The target is the DNA polymerase beta domain protein region from Ktedonobacterales.

Target sequence: MHERGMNVPRGNARTDVSHIAHKVIAEYRRIGGFAFGYGQGSVFVGFSQDSDLDINLVWERACPPQRSERPVVLLCDSGHEPVQFDEASLALDKLWVDGRQVDVVHHSRKTFDNWLEHIHRGDGWQESVWPLPLFAVSGFFYGVLLDDAHGDGALAHAALALFPDALIHKTHEALARNFPF

Starting nanobody, numbered sequentially along the chain: QVQLQESGGGLVQAGGSLKLSCTASGLTSDRAVMGWFRQIARKKREFVASIDVRNGVTNYLDSVKGRFIISRDDAKNTLYLQMNSLKPEDTAVYYCAALALYDDDDEYRFRRYWGQGTQVTVSS

Every structure and every statement about binding here comes from computation, not from measurement.

## Variant 1: Arg109Phe

Arg109Phe, in the binder's CDR3, is predicted to bind worse than the starting design. The arginine only grazes target Glu117, yet with phenylalanine no reliable pose emerges. So small a contact does not explain the result, and the starting sequence remains the working design.

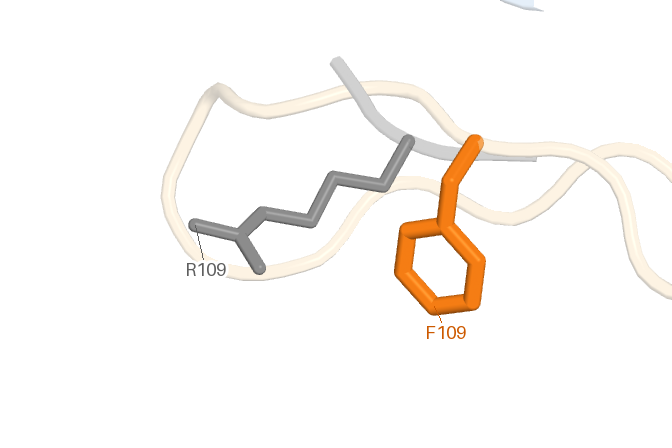
Arg109Phe, with no target residue near enough to draw; close-ups show old side chains in gray, new ones in orange and target residues in blue. Each close-up shows one of several predicted models, with close polar atoms joined by dashes; only those that persist from model to model count as bonds in the text.

## Variant 2: Arg112Tyr

Arg112Tyr, also in CDR3, brings a large predicted gain. The arginine forms a salt bridge with target Asp113 but lies against the like-charged target Arg109. Tyrosine hydrogen-bonds to Asp113 and keeps the packing on target Asp152 and Leu155, while binder Lys44 gains a hydrogen bond to the target's Leu145 backbone. A neutral, polar ring probably suits this patch of mixed charge by engaging the acid without repelling the base. This becomes the working design.

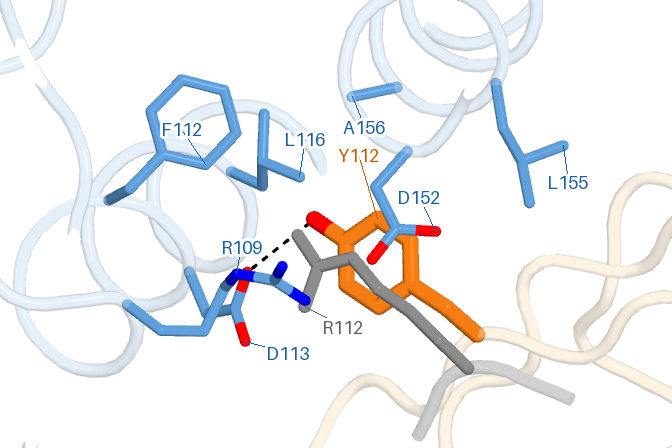
Arg112Tyr among target Arg109, Asp113, Asp152 and Leu155.

## Variant 3: Asp52Val

With Asp52Val in CDR2, the nanobody ranks far lower. The aspartate makes only marginal contact with target Leu162, and the valine variant has no dependable pose. A branched, nonpolar side chain may be poorly tolerated here, though the contacts do not show why. The mutation is dropped.

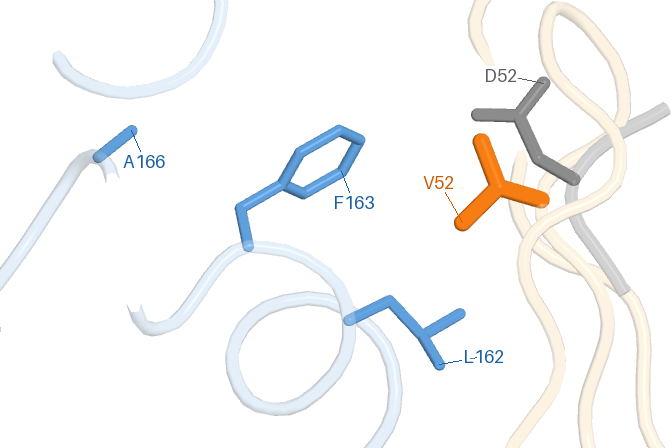
Asp52Val near target Leu162 and Phe163.

## Variant 4: Leu99Phe

Leu99Phe is expected to be a much weaker binder and is set aside. This CDR3 leucine rests on Leu155 and Ala159 of a target helix, and the phenylalanine variant cannot be placed with confidence. The larger, rigid ring may be hard to accommodate without disturbing its neighbors.

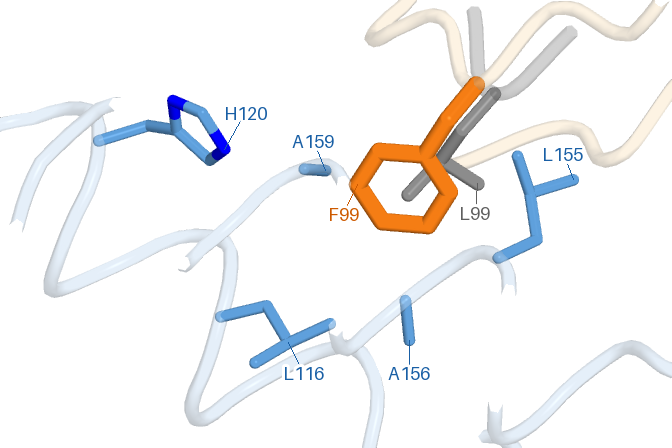
Leu99Phe beside target Leu116, Leu155 and Ala159.

## Variant 5: Ser50Thr/Tyr108Glu

Ser50Thr/Tyr108Glu ranks higher. In CDR2, threonine brushes target Ala158 and Leu162 just as serine does. In CDR3, glutamate trades the tyrosine's packing on target Glu117 and Arg121 for a salt bridge with Arg121. Binder Phe37 also reaches target Ala158, and binder Phe110 gains a backbone hydrogen bond to Glu117. The charge pair is a plausible cause, but neither mutation is tested alone. Both enter the working design.

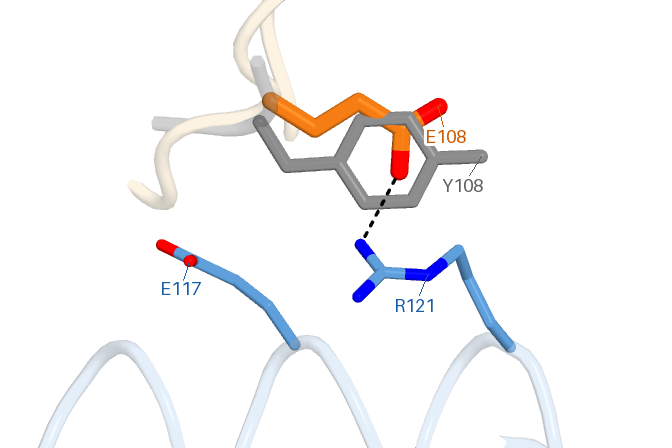
Tyr108Glu with target Glu117 and Arg121.

## Variant 6: Leu101Met/Phe110Leu

The CDR3 pair Leu101Met/Phe110Leu leaves predicted binding about level. Leucine at 110 keeps target Leu116 and adds Asp113, but gives up the phenylalanine's contacts with Glu117 and His120. Methionine at 101 retains the leucine's contact with His120 and extends to Glu117. One residue may be covering what the other vacates. The working design is unchanged.

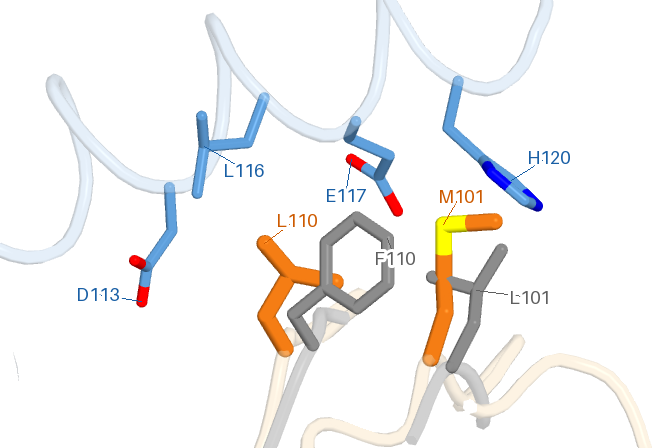
Leu101Met/Phe110Leu along target Asp113, Leu116, Glu117 and His120.

## Variant 7: Asp52Tyr

Asp52Tyr is predicted to bind better. Where aspartate only skims target Leu162 and Phe163, tyrosine packs against Leu162 and Pro164 and hydrogen-bonds to His120. Binder Val33 and Phe110 now meet target Phe163, and binder Leu99 gains contact with Ala159. Tyrosine seems to suit a site that offers a nonpolar surface for its ring and a histidine for its hydroxyl. It joins the working design.

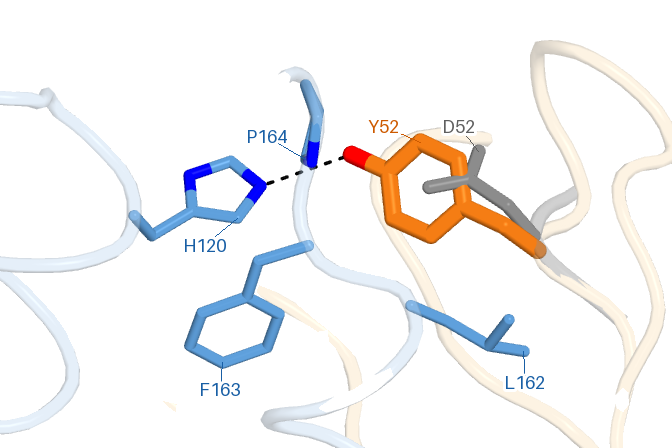
Asp52Tyr with target His120, Leu162, Phe163 and Pro164.

## Variant 8: Asn59Ile/Tyr112Glu

A large predicted loss follows Asn59Ile/Tyr112Glu. Before the change, Asn59 in CDR2 lies on target Leu162, and Tyr112 engages Asp113, Asp152 and Leu155; afterward there is no trustworthy pose. A glutamate next to two target aspartates could well be repelled, although the isoleucine may also contribute. Neither mutation is kept.

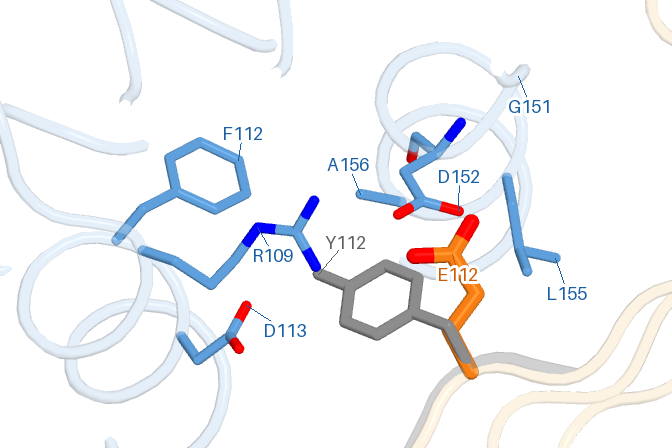
Tyr112Glu, laid onto the earlier design's pose, near target Arg109, Asp113, Asp152 and Leu155.

## Variant 9: Asn59Phe/Tyr113Ser

Asn59Phe/Tyr113Ser ranks far lower and is discarded. Phenylalanine at 59 adds target Ala161 to the asparagine's contact with Leu162, while CDR3 position 113 only grazes target Leu155 as either tyrosine or serine. Elsewhere, binder Tyr52 loses target Pro164 and binder Leu99 loses Ala159. New packing at one spot may come at the expense of the wider fit, but the two mutations cannot be separated.

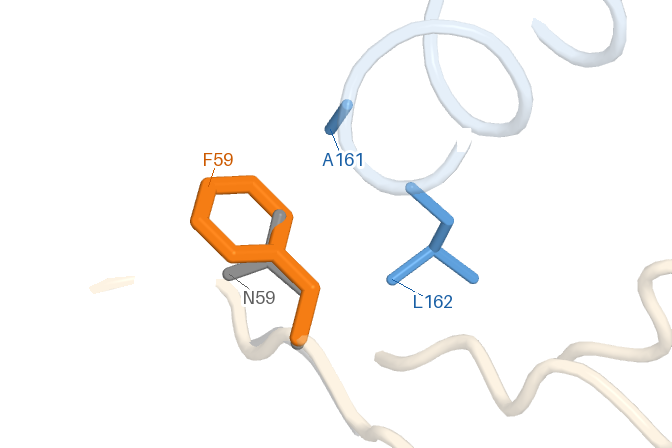
Asn59Phe against target Ala161 and Leu162.

## Variant 10: Tyr52Phe/Val57Leu

Tyr52Phe/Val57Leu, both in CDR2, is predicted to bind much worse. Leucine at 57 packs on target Leu162 more fully than valine does. Phenylalanine at 52, however, loses the His120 hydrogen bond and the Pro164 contact, and hardly reaches Leu162. Binder Phe37, Leu99 and Phe110 each shed a contact too, suggesting a looser interface overall. The working design stands.

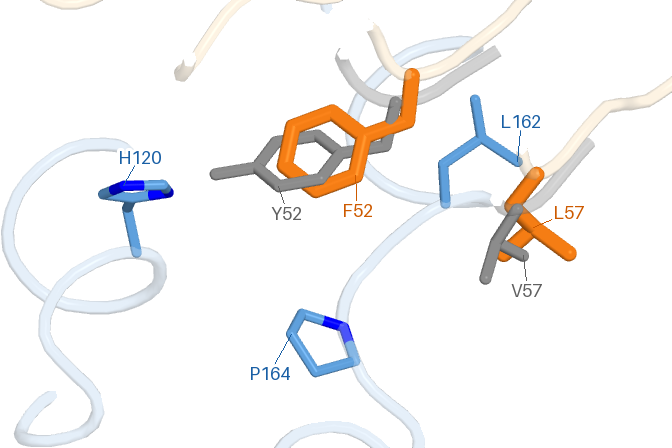
Tyr52Phe/Val57Leu near target His120, Leu162 and Pro164.

## Variant 11: Tyr52Phe

Tyr52Phe alone also gives a large predicted loss, so Val57Leu is not needed for such a drop. The ring still lies on target Leu162, but its links to His120 and Pro164 vanish, and binder Val33 and Phe110 leave target Phe163. Since only the hydroxyl is removed, its hydrogen bond probably helps seat the ring and the surrounding residues. Tyrosine stays.

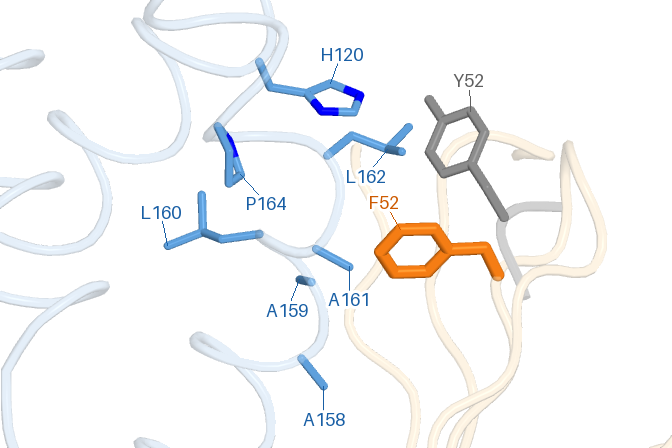
Tyr52Phe with target His120, Leu162 and Pro164.

## Variant 12: Tyr52Ser

Tyr52Ser is expected to be a weaker binder and is not adopted. Serine has a hydroxyl but is too short to bridge to target His120; it loses Pro164 and only brushes Leu162. Binder Val33 also loses target Phe163. The hydroxyl apparently needs the ring's reach. Serine costs less than phenylalanine, perhaps because a small polar residue is easier to accommodate than an unanchored ring.

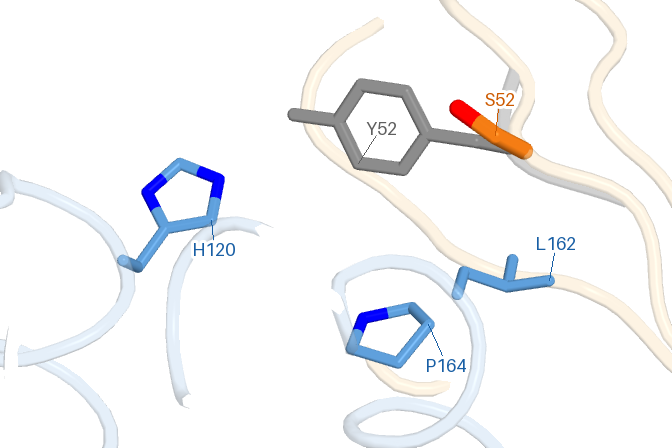
Tyr52Ser near target His120, Leu162 and Pro164.

## Variant 13: Arg109Tyr/Tyr112Phe

The nanobody ranks far lower with Arg109Tyr/Tyr112Phe, and no convincing pose is found. The pair removes a binder arginine that sits near the like-charged target Lys110, along with the hydroxyl that bonds to target Asp113. Losing that bond may matter, but an aromatic residue at binder position 109 already ranks lower on its own in variant 1, so either mutation could be responsible. Both are dropped.

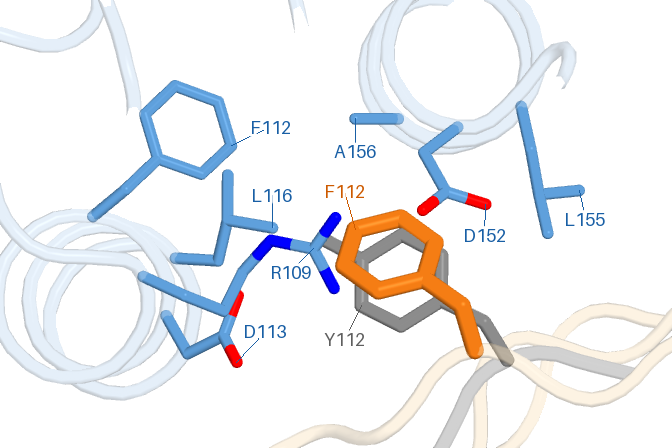
Tyr112Phe among target Arg109, Asp113, Asp152 and Leu155.

## Variant 14: Tyr52Ile

Tyr52Ile is predicted to bind far worse, so tyrosine is retained. Isoleucine cannot supply the hydrogen bond to target His120, and no reliable pose remains in which to judge packing on Leu162 and Pro164. Together with valine and phenylalanine, it suggests that a purely nonpolar side chain does not suit this position.

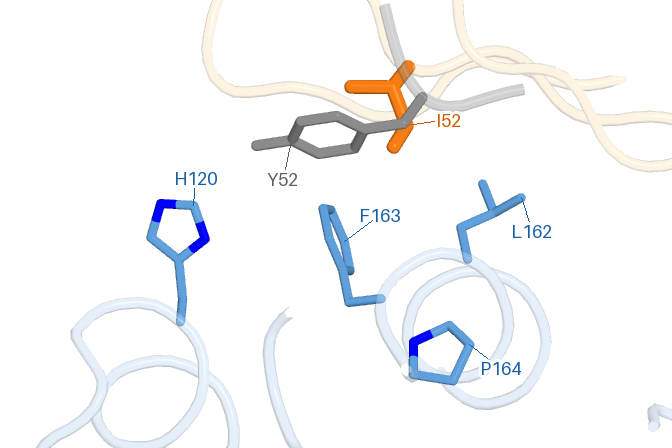
Tyr52Ile near target His120, Leu162, Phe163 and Pro164.

## Variant 15: Leu99Phe/Arg109Gly

Leu99Phe/Arg109Gly yields a predicted loss and is not carried forward. Phenylalanine keeps the leucine's contacts with target Leu155 and Ala159 and adds Leu116 and Ala156. Glycine removes the positive charge near target Lys110 and makes no stable contact. Meanwhile, binder Glu108 loses its salt bridge, Phe110 its backbone hydrogen bond, and Tyr52 its contact with target Pro164. The larger ring or the more flexible glycine may be shifting CDR3 away from its partners.

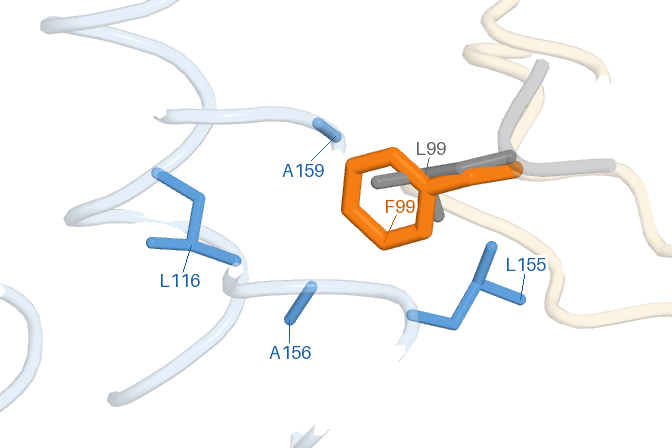
Leu99Phe against target Leu116, Leu155, Ala156 and Ala159.

## What the target asks of a binder

The best design is variant 7, which carries Ser50Thr/Asp52Tyr/Tyr108Glu/Arg112Tyr. It ranks far higher than the start and has a confidently modelled interface.

Final sequence: QVQLQESGGGLVQAGGSLKLSCTASGLTSDRAVMGWFRQIARKKREFVATIYVRNGVTNYLDSVKGRFIISRDDAKNTLYLQMNSLKPEDTAVYYCAALALYDDDDEERFRYYWGQGTQVTVSS

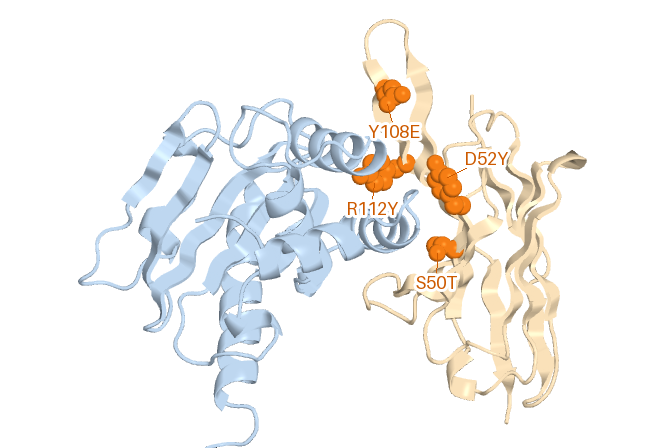
The final complex, with the target in pale blue, the binder in pale orange and side chains that differ from the start as orange spheres.

The predictions favor nonpolar coverage of target Leu155, Ala158, Ala159 and Leu162, supplied by binder Val33, Phe37, Phe47, Ala97, Leu99 and Trp114. Binder Phe110 spans target Leu116, Glu117, His120 and Phe163, though leucine serves about as well when paired with Met101. From the framework, Arg45 hydrogen-bonds to the target's His150 backbone and Trp114 to Asp152.

Around this core, they favor side chains that pack and hydrogen-bond at once: tyrosine at binder position 52, reaching target His120, and tyrosine at 112, reaching Asp113 without placing a positive charge beside target Arg109. Glutamate at 108, facing target Arg121, is favored in combination with Thr50.

They argue against purely nonpolar residues at binder position 52, phenylalanine at 99 and, on evidence from paired mutations only, nonpolar replacements at 59 and glutamate or phenylalanine at 112. Binder Arg109 is best left in place despite neighboring target Lys110, since every variant that replaces it ranks lower. Extra packing that comes with the loss of existing polar bonds or nearby contacts brings no predicted benefit unless something makes up for that loss.